An antibody that binds this site on a Pseudomonas DUF3077 domain-containing protein has to cover a largely helical surface where acidic side chains lie among a few hydrophobic ones. Carboxylates are costly to take out of water, so the problem is to bury surface without stranding charge. The effect of each mutation is inferred from a computational assessment of a predicted complex, so neither structures nor outcomes are measured.

Target: MAGSREIALEQALIALIAAAEESDVDMHAWLGKATSYIMDSGGHFNLGSAYSVRACKEISDAHADVLTRIEAD

Starting Fv: VH: QVQLVQSGAEVKKPGASVKVSCKASGYTFTRHKLHWVRQAPGQGLEWMGRIGRKLGIVKYAPRLQDRVTMTRDTSTSTVYMELSSLRSEDTAVYYCARLTYAPGKVYWGQGTTVTVSS VL: DVVMTQSPLSLPVTLGQPASISCKSSQSLTFLGGNTYLHWFQQRPGQSPRRLIYKVSNRDSGVPDRFSGSGSGTDFTLKISRVEAEDVGVYYCMQALQLPYTFGQGTRLEIK

Co-folded model of the target and the binder:
């Protein structure tokens, strides 16, 4: 069972991505920039390289989930 | 019973403009993007642009952006594509389409033939 | 723009035999972290296009299981395991990773 902080962070991620999608953001450009921050090991927004690839995957999966939810209704 | 129903065929002279409509029904109009794709006779498909979800922000193919305008009327669930300064190479079937890369369904309008001739 | 190159452009096939269509992109269609935005469309004579497969290998509902897609990165393949008369038409790959979305030139499948 995921901890309460993990659930809250996943909810926050999904909500932020949903708000951007519904604001007609160019999502692949925008999320591409987010993943570049994660992968820049010397950058201000890299919080450590151990989970960088997984963090990018979580963003990609969250966006796919958001699209399914927006478009299914 | 999602449907995209387009306006009828048009014949235009070079230099004129054409405005094609696409009326959507059977779904919540502002939850989906709508795209315009054209196909010249005997040719492949060319993406022209799309109109977004709630805010209706439009993105155009760079090759056409100087001549194409896409608008919508959410009260009638209708999208419009206007192409100006028509040339003979703009002769094509113009499709509106509800496209997605999620597991949802894809729908195409029936197509609108636009013929540009002197 | 991402260039999509299909081969062959003309594909005569004997009924009941397999068919294979290649699509190559000028850059990777995989969004970092997972999804690959390559789709396949079919256009039968006189009809609007219809999507067959989305995100490389996911078959749309109502599409026969003789259609399958595969590939990764820049190289993609649509296969028909046993061609039927109703499969006549033009097949397009399309990338939806970045704007402008772009299609391959199309592959015309015909029964010989």
């Amino acid at each position: 069972m995921a901890g309460s902080r993990e659930i809250a962070l996943e909810q926050a991620l999904i909500a932020l991505i949903a708000a951007a999608e519904e604001s007609d953001v160019d999502m692949h450009a925008w999320l591409g920039k987010a993943t570049s921050y994660i992968m820049d090991s010397g950058g201000h927004f890299n919080l450590g390289s151990a989970y960088s690839v997984r963090a990018c995957k979580e963003i990609s999966d969250a966006h796919a989930d958001v699209l399914t939810r927006i478009e299914a209704d | 019973q999602v449907q995209l129903v387009q306006s009828g065929a048009e014949v235009k002279k070079p230099g004129a403009s054409v405005k094609v409509s696409c009326k959507a029904s059977g779904y919540t109009f502002t939850r989906h993007k709508l795209h315009w794709v054209r196909q010249a006779p005997g040719q492949g498909l060319e993406w022209m642009g799309r109109i977004g979800r709630k805010l209706g922000i439009v993105k155009y193919a760079p090759r056409l952006q100087d001549r194409v305008t896409m608008t919508r009327d959410t009260s009638t669930s209708t999208v419009y594509m206007e192409l100006s300064s028509l040339r003979s190479e703009d002769t094509a079937v113009y499709y509106c389409a509800r496209l997605t890369y999620a597991p949802g369904k894809v729908y195409w309008g029936q197509g609108t033939t636009v013929t540009v001739s002197s | 723009d991402v260039v999509m190159t299909q081969s062959p452009l003309s594909l005569p096939v004997t009924l009941g035999q397999p068919a294979s269509i290649s699509c190559k992109s000028s850059q990777s269609l995989t969004f970092l972290g997972g999804n690959t935005y390559l789709h396949w469309f079919q256009q039968r004579p006189g009809q609007s296009p219809r999507r067959l497969i989305y995100k490389v290998s996911n078959r749309d509902s109502g599409v026969p299981d003789r259609f399958s897609g595969s590939g990764s990165g820049t190289d993609f393949t649509l296969k028909i395991s046993r061609v039927e008369a109703e499969d006549v038409g033009v097949y397009y790959c399309m990338q939806a990773l970045q704007l402008p979305y772009t299609f391959g030139q199309g592959t015309r499948l015909e029964i010989k």

Antibody residues carry H: or L: for the heavy or light chain and are numbered sequentially along each. Target residues have no prefix. Each step mutates the incumbent, the best design so far.

## Step 1: H:R31→Y

H:R31, in CDR-H1, forms a salt bridge with D73. With tyrosine here, predicted affinity is about the same, and the incumbent stays. The ring only grazes I70 and E71, which suggests that this particular bridge is dispensable.

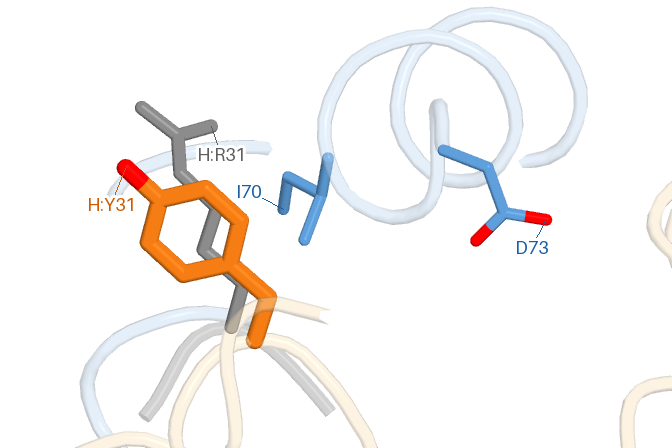
H:R31→Y near I70 and D73, with the old side chain gray, the new one orange and target residues blue. Dashes in these pictures mark polar contacts in a single prediction; the text counts only contacts that most of the models share.

## Step 2: H:L55→G and H:Y101→Q

H:L55 in CDR-H2 rests on S23 and makes a backbone hydrogen bond to D24, while H:Y101 in CDR-H3 lies against H28 and L67. The pair is expected to leave affinity much as it is, and is not kept. Glycine loses contact and glutamine merely brushes the target, though H:R53 gains a hydrogen bond to the E21 backbone. Neither original side chain seems essential.

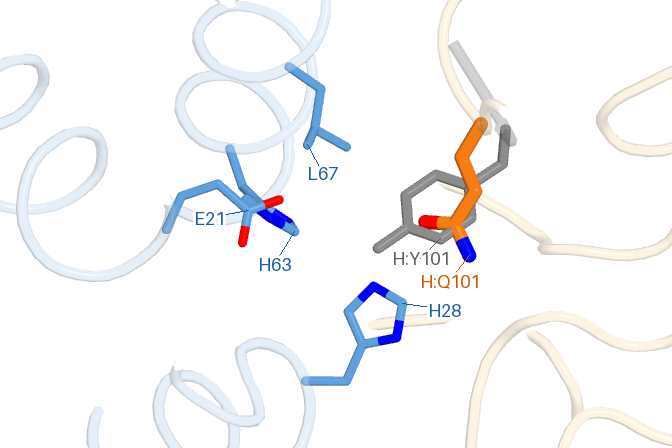
H:Y101→Q with E21, H28, H63 and L67.

## Step 3: H:Y101→S and L:Y37→T

Both tyrosines contact H28, the light-chain one from CDR-L1, and H:Y101 also meets L67. Predicted binding hardly moves, so the incumbent remains. Neither smaller residue keeps a steady contact, but L:Q98 now packs against H28 and hydrogen-bonds to it, perhaps compensating.

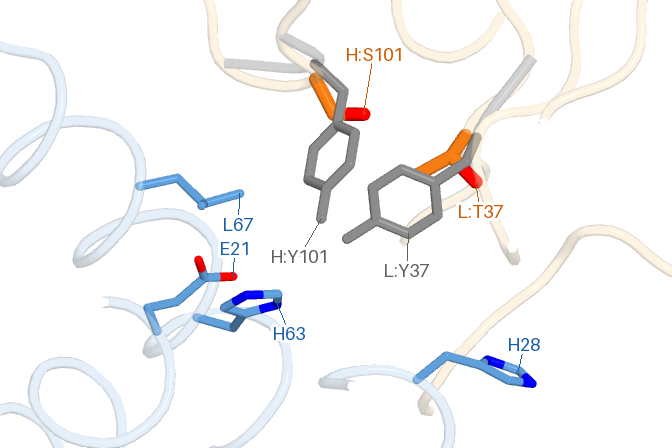
H:Y101→S and L:Y37→T with E21, H28, H63 and L67.

## Step 4: H:G56→K

H:G56 in CDR-H2 makes a backbone hydrogen bond to D24. Lysine is predicted to weaken binding and is dropped. The complex cannot be modelled with confidence. Despite the acid nearby, the loop may need glycine's small size or backbone freedom.

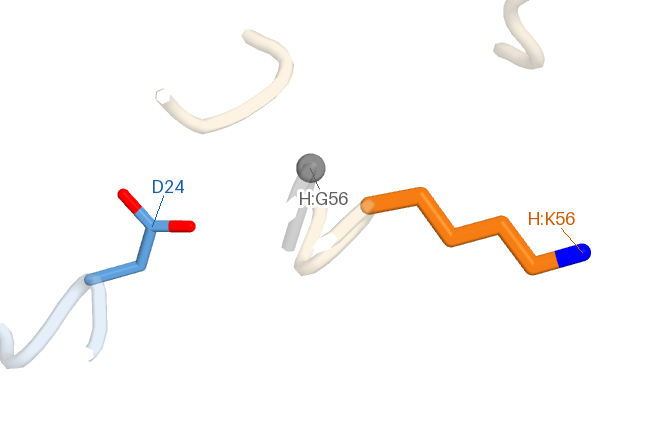
H:G56→K beside D24.

## Step 5: L:L97→E

L:L97 in CDR-L3 lies against H28 and makes a backbone hydrogen bond to it. Glutamate is expected to enhance affinity, and this variant becomes the incumbent. The backbone bond persists, L:N35 gains a hydrogen bond to D61 and L:Y37 reaches L67, while a few contacts lapse, including that of H:Y101 with H28. A carboxylate may suit the histidine's surroundings better and let the light chain settle differently.

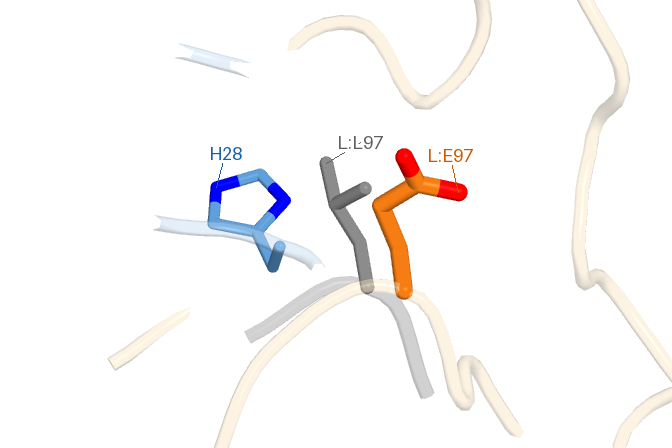
L:L97→E beside H28.

## Step 6: H:R53→Y and H:Y101→F

H:R53 in CDR-H2 forms salt bridges with E21 and E71, makes a backbone hydrogen bond to D24 and leans on I70. H:Y101 touches L67. Predicted affinity decreases, and neither mutation is kept. No reliable binding mode emerges. Losing arginine's charge is the likelier cause, though the two changes are not separated.

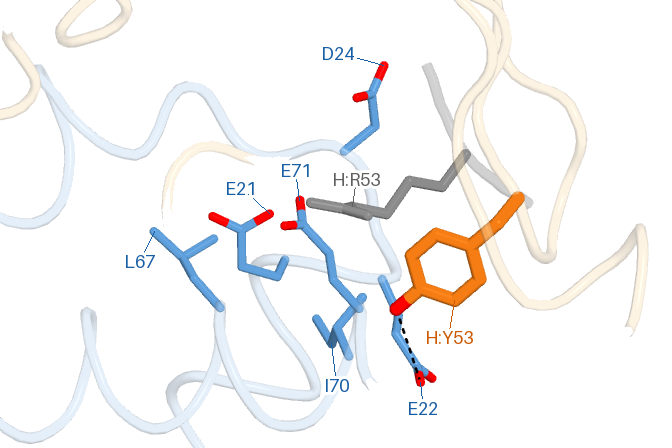
H:R53→Y among E21, D24, I70 and E71.

## Step 7: L:Q98→T

L:Q98 in CDR-L3 sits against H28. The threonine variant is expected to bind about equally well, and glutamine stays. Threonine makes the same contact, so the longer side chain appears unnecessary for it.

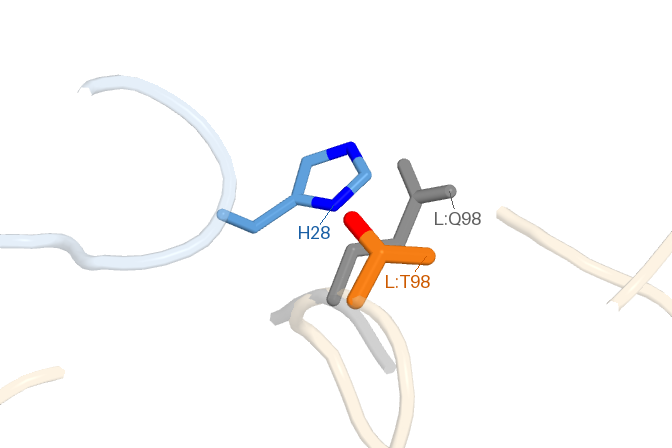
L:Q98→T beside H28.

## Step 8: H:R53→K and H:A102→Y

H:R53 bridges E21 and E71, and H:A102 in CDR-H3 rests on L67. This variant is expected to be a far weaker binder and is set aside. Its placement on the target is uncertain. Lysine may lack arginine's reach and hydrogen-bonding geometry, tyrosine may crowd L67, or both.

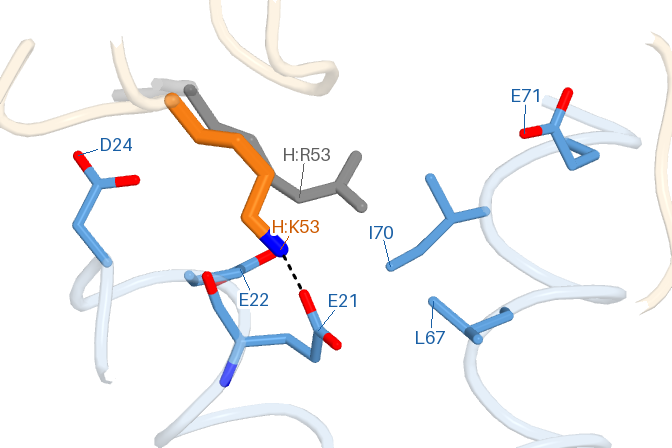
H:R53→K among E21, D24, I70 and E71.

## Step 9: H:L55→Q and L:N35→S

H:L55 touches S23, and L:N35 in CDR-L1 hydrogen-bonds to S60 and D61. Predicted affinity holds steady, leaving the incumbent in place. Glutamine keeps the S23 contact and adds packing and a backbone hydrogen bond with D24, whereas serine retains only a backbone bond to S60. Gains and losses may cancel.

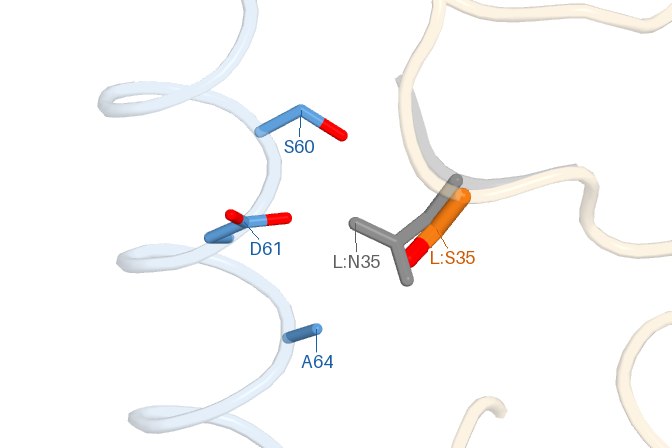
L:N35→S with S60, D61 and A64.

## Step 10: H:R31→M and H:R98→N

In the incumbent, H:R31 hydrogen-bonds to the I70 backbone, and H:R98 in CDR-H3 forms the salt bridge with D73. Replacing both is expected to reduce affinity, so the arginines stay. The modelled arrangement is too uncertain to assign contacts. Since H:R31 was replaceable in step 1, suspicion falls mainly on the loss of H:R98.

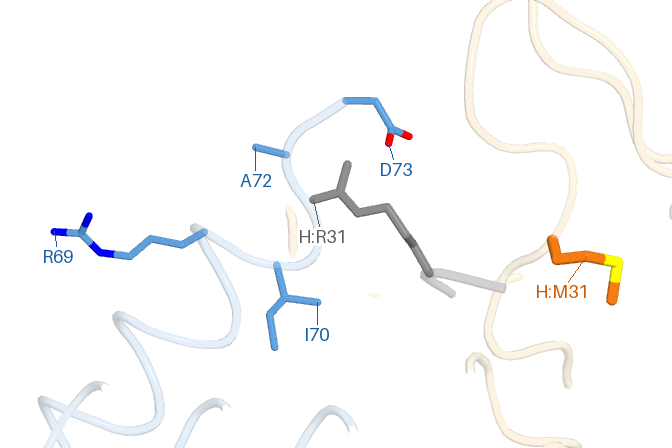
H:R31→M, laid onto the incumbent's pose, near R69, I70, A72 and D73.

## Step 11: H:Y101→K

H:Y101 lies against L67. Lysine is predicted to strengthen binding and is carried forward. It keeps the L67 contact, while H:R50 gains a salt bridge with D24 and L:E97 a hydrogen bond to H28. H:R53 and H:I57 lose their backbone bonds to D24. Lysine's methylenes can stand in for the ring, and its charge probably suits the acidic surface even without a salt bridge of its own.

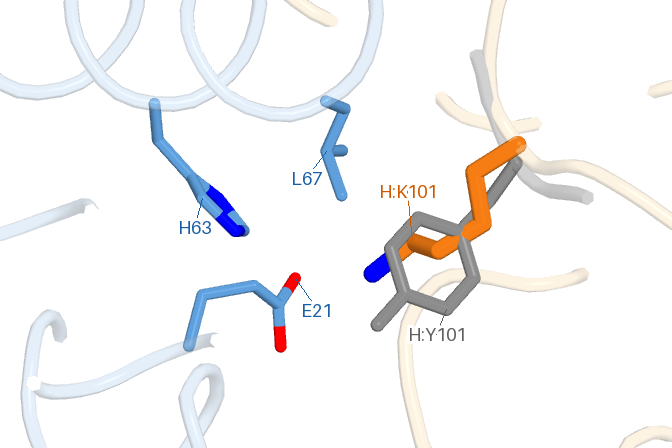
H:Y101→K with E21, H63 and L67.

## Step 12: L:G34→D

L:G34 in CDR-L1 just brushes S60. Aspartate makes little difference to predicted affinity and is not adopted. It does form a salt bridge with K57, but that may only repay the cost of desolvating the charges.

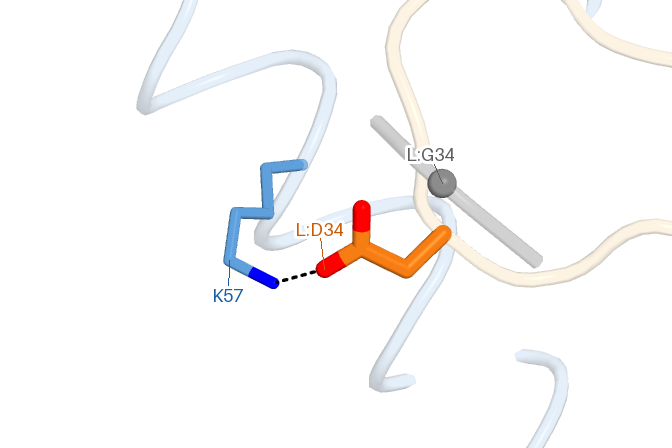
L:G34→D beside K57.

## Step 13: H:K101→W and L:Y37→L

H:K101 and L:Y37 both press against L67. Predicted affinity decreases sharply, and the incumbent stands. Neither replacement holds a contact, and L:Q98 comes away from H28. Hydrophobicity alone seems insufficient. Because small residues were tolerated here in step 3, poor fit and the loss of lysine's charge are plausible causes.

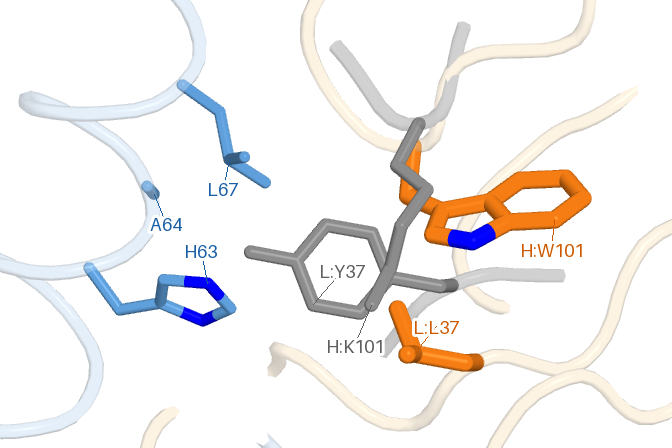
L:Y37→L and H:K101→W with H63, A64 and L67.

## Step 14: H:R53→A

H:R53 pairs with E21 and E71 and packs against E21 and I70. Alanine is predicted to weaken binding greatly and is discarded. It makes no lasting contact, and new salt bridges from H:K33 to D24 and H:K54 to E22 do not make up the loss. This single mutation isolates the arginine's value, which probably combines charge, reach and packing.

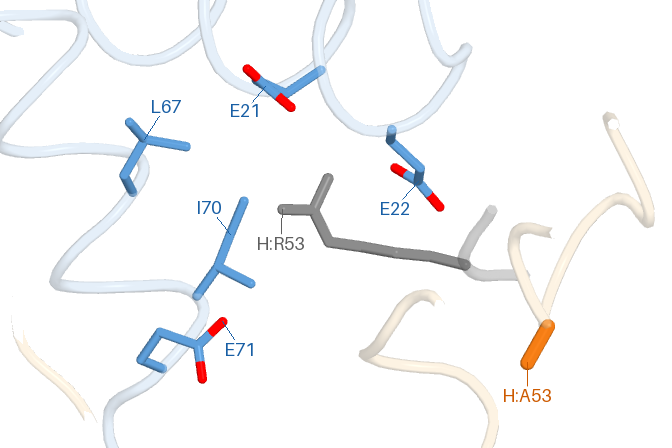
H:R53→A among E21, E22, I70 and E71.

## Step 15: H:A102→G and L:F31→Y

H:A102 contacts L67, while L:F31 in CDR-L1 skims G32 and T35. Predicted affinity increases, and both mutations enter the incumbent. H:G102 and H:K101 make backbone hydrogen bonds to E71, which gives up its bridge to H:R53 and its hydrogen bond to H:T100. H:P103 settles on T68, and the tyrosine only grazes G32. Glycine may let CDR-H3 fit closer, but neither mutation can be credited alone.

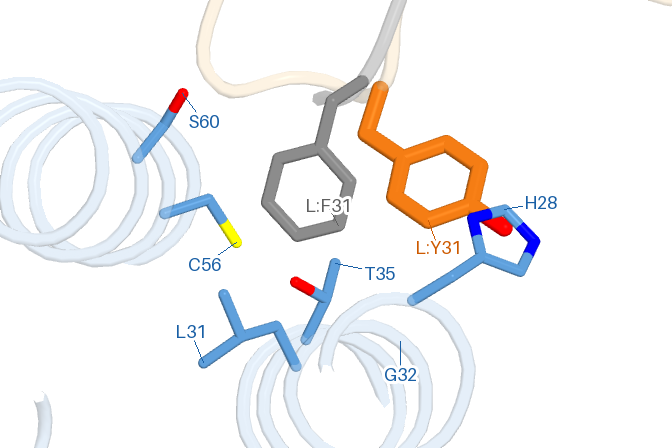
L:F31→Y with H28, L31, G32 and T35.

## Step 16: H:K33→E and L:E97→L

H:K33 in CDR-H1 lightly touches E21 and D24, and L:E97 both packs against H28 and hydrogen-bonds to it. The result is expected to be a weaker binder and is not kept. H:E33 has no stable contact, and leucine keeps the packing without the hydrogen bond, although L:Q98 gains one to H28. Charge repulsion and the reversal of step 5 could both contribute.

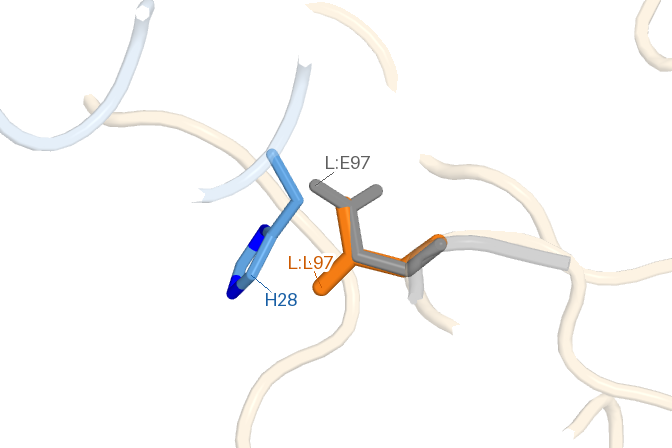
L:E97→L beside H28.

## Step 17: H:R98→N

H:R98 forms a salt bridge with D73. Asparagine is expected to reduce affinity substantially, so arginine remains. The new residue loses touch with the target, and the bridge from H:R50 to D24 also goes. D73 hydrogen-bonds to H:T28 and H:H32 instead, apparently a poor substitute for the charge pair.

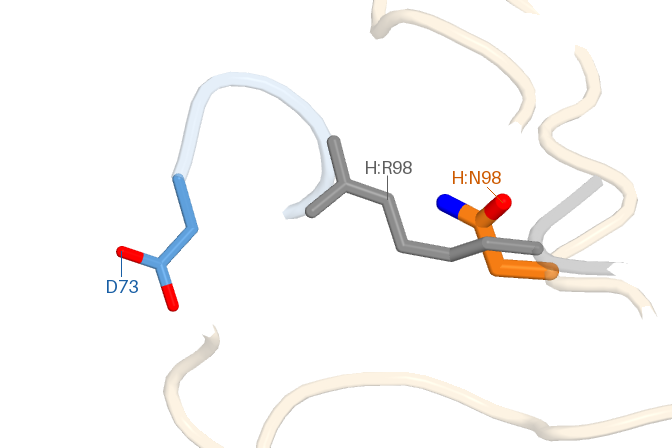
H:R98→N beside D73.

## What the predictions favor

The best design is the incumbent from step 15, carrying H:Y101→K, H:A102→G, L:F31→Y and L:L97→E. It is expected to be a far stronger binder than the start, and its interface is modelled with confidence.

Final Fv: VH: QVQLVQSGAEVKKPGASVKVSCKASGYTFTRHKLHWVRQAPGQGLEWMGRIGRKLGIVKYAPRLQDRVTMTRDTSTSTVYMELSSLRSEDTAVYYCARLTKGPGKVYWGQGTTVTVSS VL: DVVMTQSPLSLPVTLGQPASISCKSSQSLTYLGGNTYLHWFQQRPGQSPRRLIYKVSNRDSGVPDRFSGSGSGTDFTLKISRVEAEDVGVYYCMQAEQLPYTFGQGTRLEIK

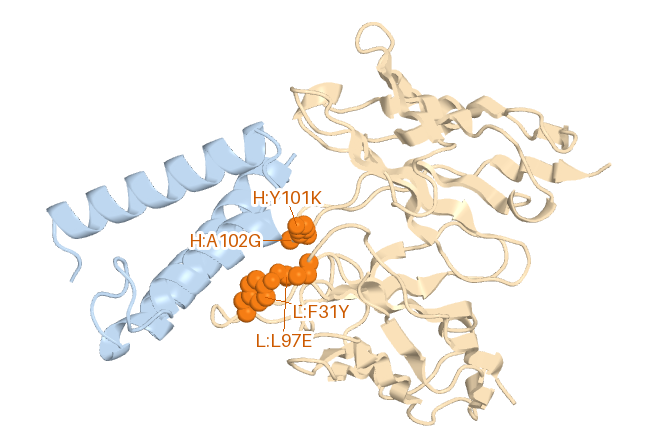
The final complex, with the target pale blue, the binder pale orange and side chains that differ from the start as orange spheres.

The predictions favor well-placed positive charge on the heavy chain. The clearest cases are H:R53, against E21 and I70, and H:R98, against D73, while H:R50 pairs with D24. In CDR-H3 they favor lysine at H:101 along L67 and a small residue at H:102, where glycine, tested only alongside L:Y31, bonds to E71 through the backbone. On the light chain, glutamate is preferred to leucine at L:97, facing H28.

They disfavor replacing H:R53 or H:R98 and putting lysine in place of H:G56. On evidence from paired mutations only, tryptophan at H:101, tyrosine at H:102, leucine at L:37 and an acid at H:33 are also best avoided. H:31, H:55, L:34 and L:98 are more forgiving, and an extra salt bridge does not by itself raise predicted affinity.